Student: The target is HesB, an iron-sulfur cluster assembly protein from Microbacteriaceae, or possibly one domain of it.

Target sequence: MLTISENAATIIKGLVNQIELENDAGLRIGTKPDDAKGLGLAIAPAPNEGDQVVERDGSRVFLDPAAAPELTDKELDALIDGDTFRFSLRTRS

Starting nanobody, numbered sequentially along the chain: EVQLVESGGGLVQAGGSLRLSCAASGSISDAFGVGWYRQAPGKQRVVVASIGSDGGTSYSNSVKGRFTISRDNAKNTVYLQMNSLKPEDTAVYYCWLMLDNFGLYWGQGTQVTVSS

Modelled complex:
Amino acid sequence: MLTISENAATIIKGLVNQIELENDAGLRIGTKPDDAKGLGLAIAPAPNEGDQVVERDGSRVFLDPAAAPELTDKELDALIDGDTFRFSLRTRS
Amino acid sequence: EVQLVESGGGLVQAGGSLRLSCAASGSISDAFGVGWYRQAPGKQRVVVASIGSDGGTSYSNSVKGRFTISRDNAKNTVYLQMNSLKPEDTAVYYCWLMLDNFGLYWGQGTQVTVSS
Repeated sequence: MLTISENAATIIKGLVNQIELENDAGLRIGTKPDDAKGLGLAIAPAPNEGDQVVERDGSRVFLDPAAAPELTDKELDALIDGDTFRFSLRTRS
Repeated sequence: EVQLVESGGGLVQAGGSLRLSCAASGSISDAFGVGWYRQAPGKQRVVVASIGSDGGTSYSNSVKGRFTISRDNAKNTVYLQMNSLKPEDTAVYYCWLMLDNFGLYWGQGTQVTVSS
């Protein structure tokens, strides 16, 4: 199952709080239709039917059924780079 | 920096429909996601709809089946079709955009008022 780093959880909560205060929303990960290796990210108000839901420290990540199998050995991480941030996936040992 | 301008709000009777538009000053084809949130007076902001770069849509339970989000990348525009409107839908509606550098932007909002 995908895990969420402490940094990623903090960033997701911050993003959601800018547009929703109750934290029911989360970060949704799906596959891009024109780039089978690319992942799409969006803030979503709720998981779609069939999404896997992963939670950490009040953050929520929704995994599209097509993406979820590719993420089972991954961790979602986030880094702050100046006034921006970047999500990344890394393989867990 | 991306500018977002919402339009299409107004006064409508319950059961009616409105179509909101959100024009972006830059390309949205590289956006990781776009969506809409709303805020009623004295209420918290809530995300009502989103559409990801994968084309996948998500809706809050309060609007599911009534609202439809779409995007037109050629026009750099996001739409929210709102059908079967209820007085509870009265709010200022804001679009938001998350770019591939994870910048998060939102507009000035458009007022929707649904009379009973």

What is the site like?

Tutor: It spans a helix bearing L15, Q18 and I19, strands around L41 to A44 and F85 to F87, and a loop with P45 and N48. The binder's CDR3 lies against the helix and the target's I43 and F85, its CDR1 meets target L41, and its CDR2 reaches from target R28 to N48. All structures and outcomes here are computed, not measured, and each effect comes from comparing predicted interfaces.

Student: Each trial changes the binder and is judged against the incumbent, the best design so far. What do S58T and L104Q do?

Tutor: Predicted binding is weaker, so the starting design stays. Its S58, in CDR2, rests on the target's A44 and P45 and hydrogen-bonds to N48, while L104, in CDR3, lies against target Q18 and I19. The variant has no reliable pose. Branching at 58 or polarity beside I19 could be responsible.

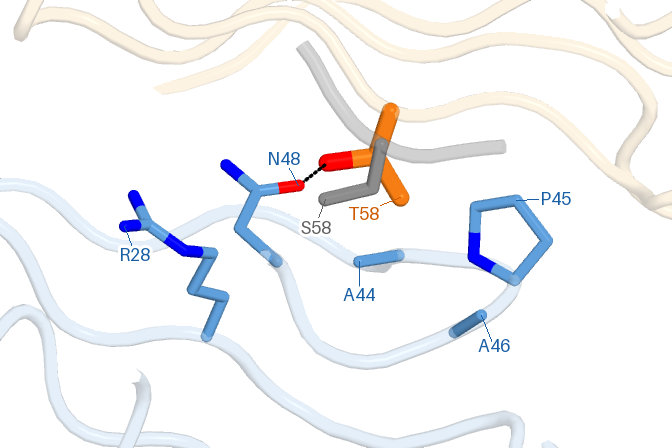
S58T near target A44, P45 and N48, with the old side chain gray, the new one orange and target residues blue. Throughout, dashed lines are the polar contacts of just the one model drawn; some don't hold up in repeat predictions, and the text doesn't count them.

Student: And F32Y, F102I and G103R?

Tutor: Together they outperform in silico and become the incumbent. In CDR1, F32 lay against target L41. Y32 also reaches F85 and F87, hydrogen-bonds to the F87 backbone and pairs its own backbone with A42. Tyrosine plausibly suits this spot by offering both a ring and a hydroxyl.

In CDR3, F102 rested on target F85, whereas I102 lies against D83, pairs backbones with it and makes a backbone hydrogen bond to Q18. R103 only grazes Q18, where glycine had no steady contact. The binder's M98, L104 and W106 gain contacts too, and no single substitution can take the credit.

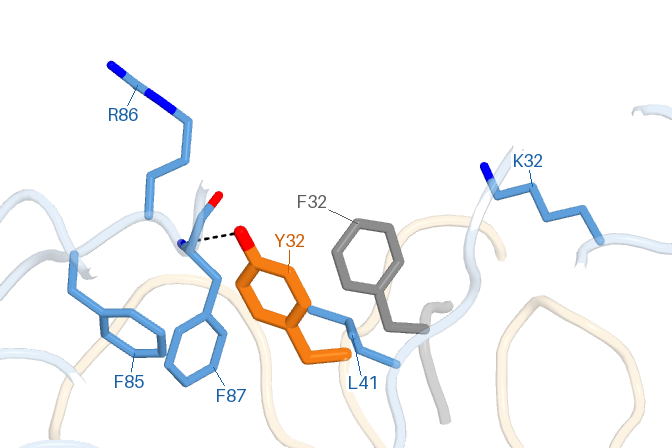
F32Y beside target L41, F85 and F87.

Student: What about L99D with I102G?

Tutor: The pair is predicted to be harmful. L99, in CDR3, skimmed target F85, and D99 has no steady partner. G102 loses the bonds to target Q18 and D83, merely brushing L15 and F85. Binder S58 gains a bond to the target's A46 backbone, but R45 loses its bond to Q18, D100 its pairing with F85, and L104 its contact with L15. Glycine may leave the loop too flexible.

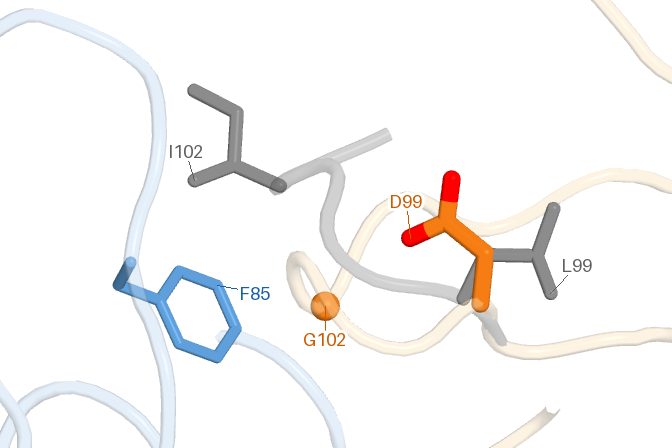
I102G and L99D near target F85, with the old binder laid onto the new pose.

Student: How do S58R and R103Y fare?

Tutor: Predicted binding is much weaker, with no trustworthy pose. Binder R103 had little contact to lose, so I suspect position 58, where a long arginine may not fit the space serine occupies by target A44 and P45.

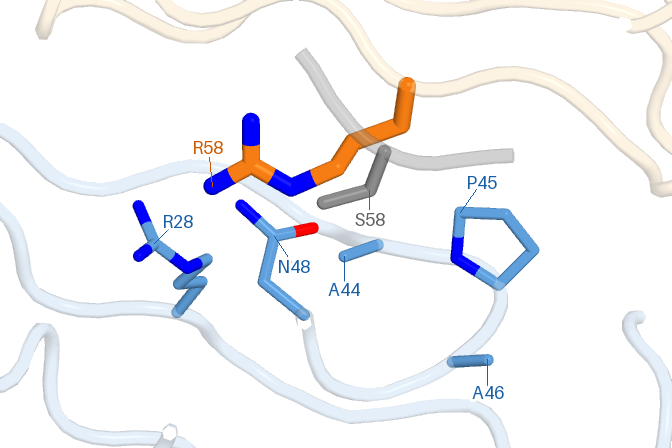
S58R beside target R28, A44, P45 and N48.

Student: What happens with I51Q, L99F and I102T?

Tutor: They underperform badly in silico, and the binder cannot be placed with confidence. I51, in CDR2, only brushed target A42, and L99 only brushed F85, so these may matter more for the binder's own shape. Threonine also shrinks the side chain that lay against target D83. The cause remains open.

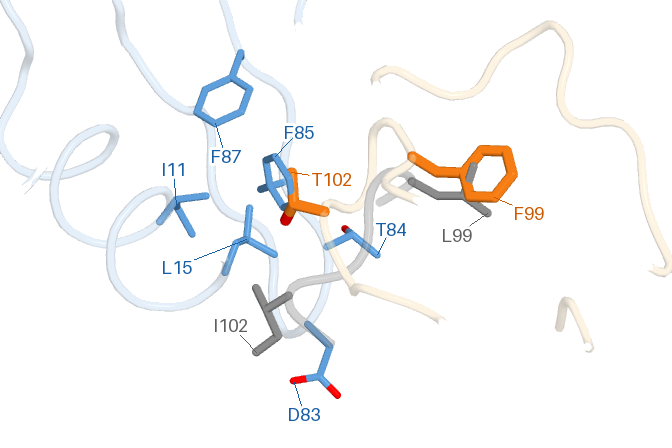
I102T and L99F near target L15, D83 and F85, laid onto the earlier pose.

Student: Does S58E with Y59L help?

Tutor: It is predicted to be very harmful, leaving the pose uncertain. Glutamate puts length and charge where serine bonded to target N48. Leucine removes a CDR2 ring that lightly met target P45 and A46 and may also brace the binder.

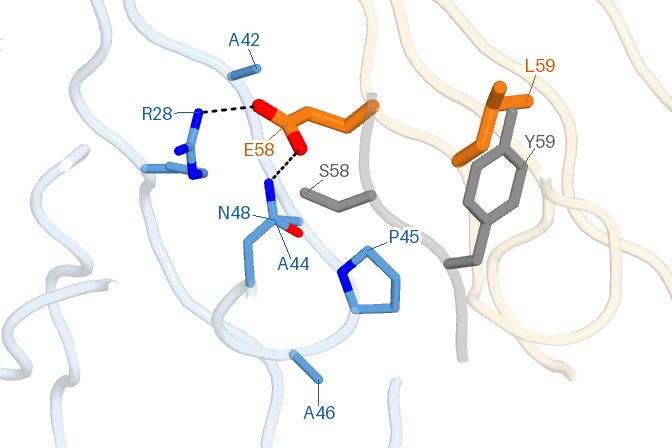
S58E and Y59L near target P45, A46 and N48.

Student: Suppose CDR2 takes S53F and S58W.

Tutor: Predicted binding is far weaker, and no dependable pose emerges. S53 sat at the edge of the target's K32, G40 and L41, and S58 against A44 and P45. Large rings in place of these serines may hold CDR2 away from the target.

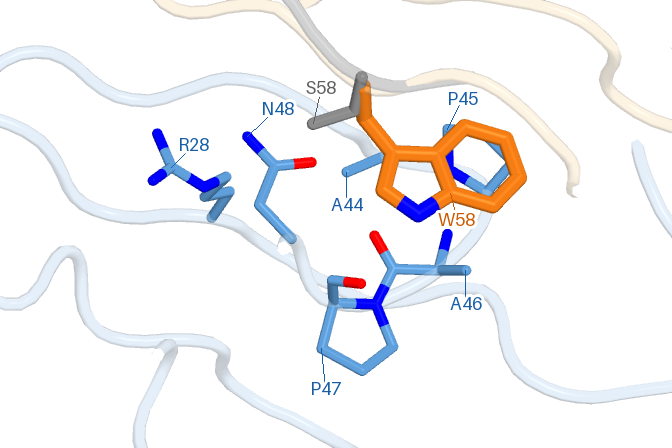
S58W beside target A44, P45 and N48, laid onto the earlier pose.

Student: What about Y32L and S53Q?

Tutor: This variant underperforms heavily in silico and has no clear pose. Leucine lacks the ring that met target L41, F85 and F87, and has no hydroxyl to offer the F87 backbone. That is a plausible cause, though glutamine could also crowd target G40.

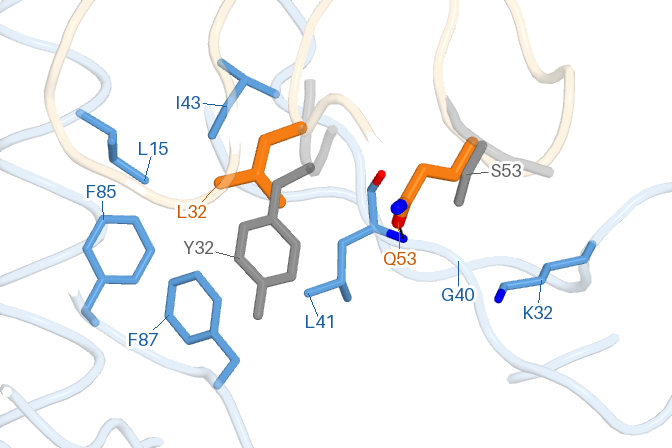
Y32L and S53Q near target G40, L41, F85 and F87.

Student: And S58D, D100S and I102G?

Tutor: The combination is predicted to do serious harm, with no convincing placement. Aspartate adds charge by target N48, and glycine removes the side chain lying on D83. D100, in CDR3, paired with target F85 through its backbone, which serine could in principle do too.

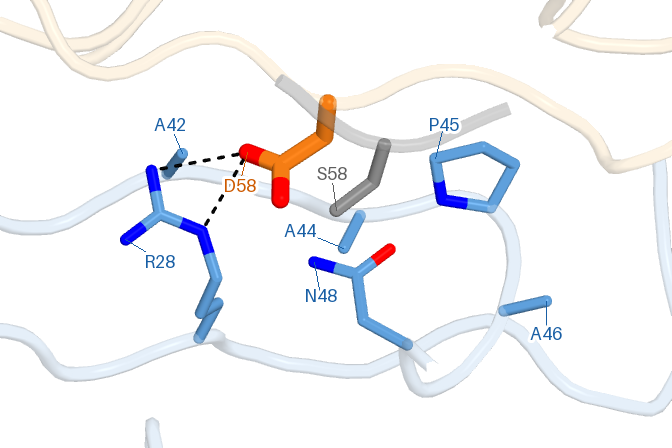
S58D beside target A44, P45 and N48.

Student: How do Y32F, S50F and D100V compare with the incumbent?

Tutor: Predicted binding is much weaker, and the pose is unresolved. Binder S50, in CDR2, hydrogen-bonded to the target's I43 backbone, and phenylalanine trades its hydroxyl for bulk. Position 32 loses its hydroxyl too, although F32 was workable in the starting design. Valine's effect on the pairing with target F85 is unknown.

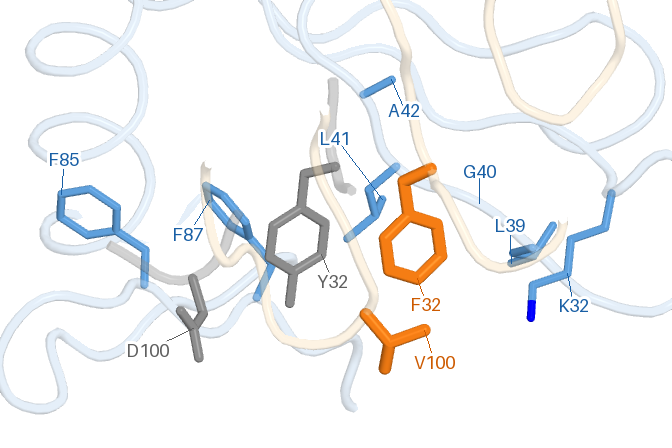
Y32F and D100V near target L41, F85 and F87.

Student: What do S50K, I51R and N101L do?

Tutor: They underperform severely in silico, without a credible pose. Long, positive side chains replace S50 and I51 beside the target's nonpolar A42 and I43, probably a poor match. N101, in CDR3, made only glancing contact with target L15 and D83 to F85, which says little about leucine there.

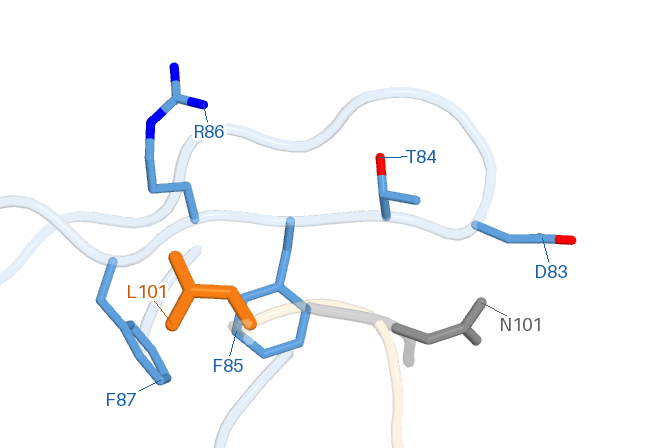
N101L near target D83, T84 and F85, laid onto the earlier pose.

Student: And D100I with I102G?

Tutor: Predicted binding is far weaker. I100 loses the backbone pairing with target F85, and G102 gives up Q18 and D83, only grazing F85. Binder D54 gains a salt bridge to target R28 and R103 meets T84, but Y32 comes off F85, and the framework's Y37 and Q44 leave I19 and E22. The new contacts apparently cannot make up for a loosened CDR3.

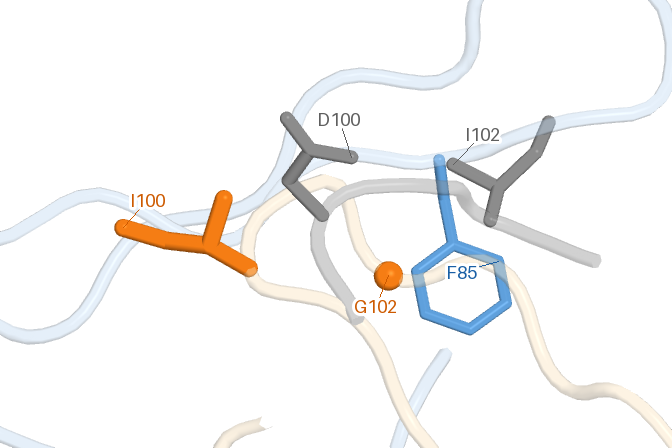
I102G and D100I near target F85, with the old binder laid onto the new pose.

Student: What comes of S53H, M98Q and R103G?

Tutor: They are predicted to be strongly harmful, and no pose is reliable. M98, in CDR3, nestled against target L15 and I43, a greasy patch likely to disfavor glutamine's polar amide. Binder S53 and R103 made only slight contact, but their replacements could contribute.

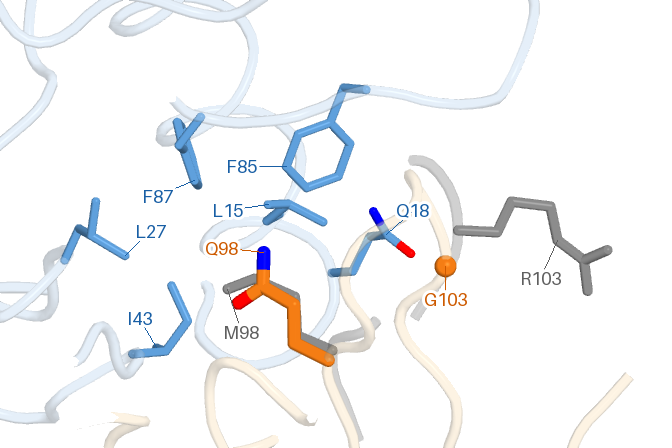
M98Q and R103G near target L15, Q18 and I43, laid onto the earlier pose.

Student: What about S50I and R103F?

Tutor: The pair underperforms by a wide margin in silico, with the pose in doubt. Isoleucine cannot make serine's hydrogen bond to the target's I43 backbone, which seems a likelier cause than replacing an arginine that scarcely met target Q18.

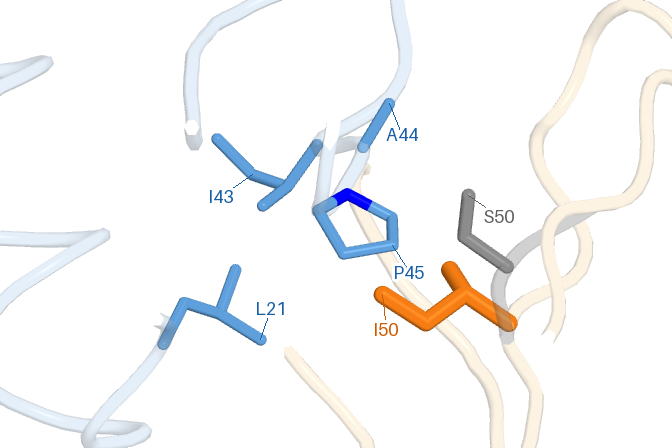
S50I beside target I43, A44 and P45.

Student: How about S50G, D100Y and L104K?

Tutor: Predicted binding is much weaker, with no firm placement. Glycine removes the hydroxyl facing target I43, and tyrosine adds bulk by F85. Lysine brings a charge to where leucine lay on target L15, Q18 and I19, and burying it there would probably be costly.

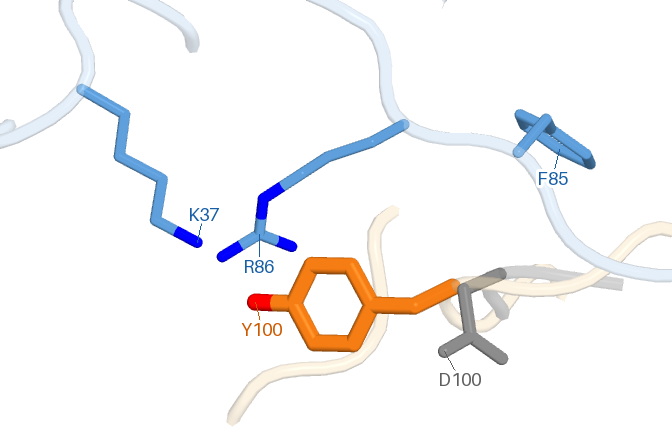
D100Y near target K37, F85 and R86.

Student: And Y32W, S53A and D54H?

Tutor: These are predicted to be very harmful, and give no confident structure for the complex. Tryptophan may be too large for tyrosine's place among target L41, F85 and F87. In CDR2, S53 loses its hydroxyl, and histidine replaces the acidic D54 that lay against target G30, K32 and G40.

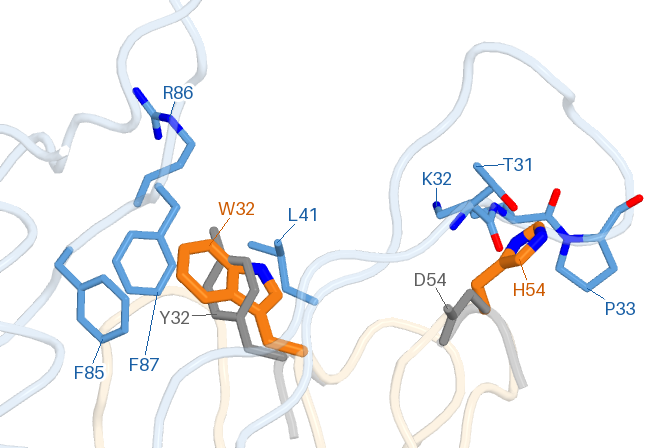
Y32W and D54H near target K32, L41 and F87, laid onto the earlier pose.

Student: What happens with G33S and D100R?

Tutor: Predicted binding is stronger, making this the incumbent. G33, in CDR1, only skimmed target L41 and A42, whereas S33 rests on A42 and hydrogen-bonds to the I43 backbone. Binder S53 also gains hydrogen bonds with the target's L41 backbone. R100 keeps the backbone pairing with target F85, so the contacts show no advantage for arginine. Serine seems well sized to reach the strand, but neither substitution is tested alone.

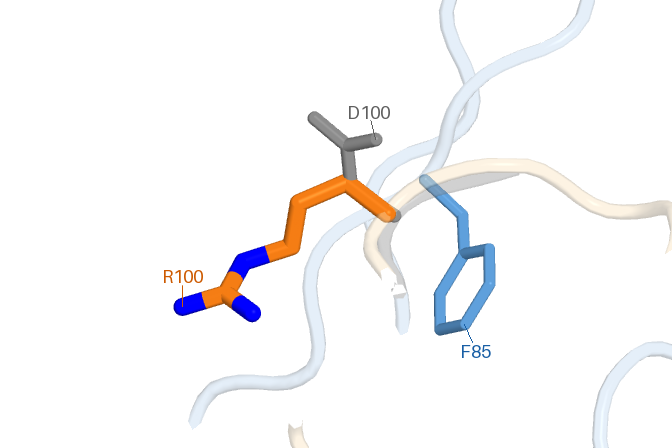
D100R beside target F85.

Student: And S33E, S50T and N101R?

Tutor: They underperform sharply in silico, with no dependable pose. S33 and S50 both bonded to the target's I43 backbone. Glutamate is longer and normally cannot donate a hydrogen bond, while threonine keeps a hydroxyl but adds a methyl that may crowd it. The light contacts of binder N101 reveal little about arginine there.

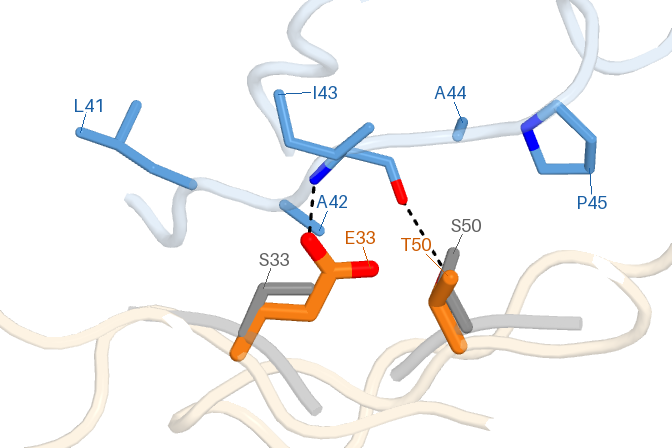
S33E and S50T near target A42, I43 and A44.

Student: Which design is best overall?

Tutor: The one carrying F32Y, G33S, D100R, F102I and G103R. It far outperforms the start in silico, though its predicted interface is only moderately confident.

Final sequence: EVQLVESGGGLVQAGGSLRLSCAASGSISDAYSVGWYRQAPGKQRVVVASIGSDGGTSYSNSVKGRFTISRDNAKNTVYLQMNSLKPEDTAVYYCWLMLRNIRLYWGQGTQVTVSS

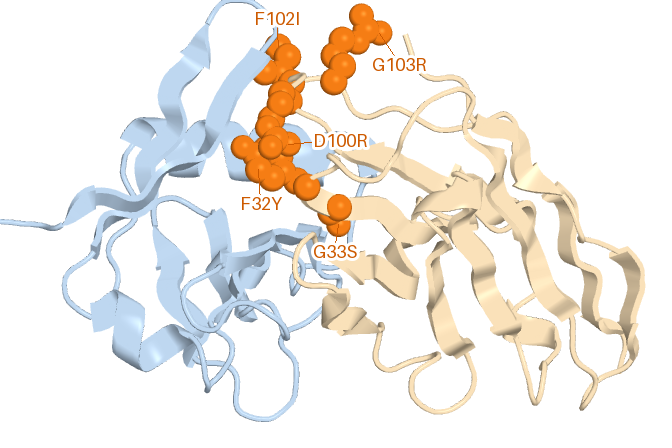
The final complex, with the target pale blue, the binder pale orange and side chains that differ from the start as orange spheres.

Student: So what does this target want from a binder?

Tutor: The predictions favor small polar residues along its L41 to N48 stretch: serines at binder 33, 50 and 53 for the target's backbone, and at 58 for N48. They favor tyrosine at 32, against target L41, F85 and F87. Nonpolar W96, M98 and L104 cover the patch formed by target L15, I19 and I43, with the framework's Y37 and V47 also on I19. CDR3 adds backbone pairing, from R100 to target F85 and from I102 to D83, though the preference for arginine is unexplained.

The predictions disfavor replacing S50 or S58, even with threonine, as well as glycine at 102, polar residues at 98 or 104, and giving up Y32. Every trial combines substitutions, so these position-by-position preferences are inferences.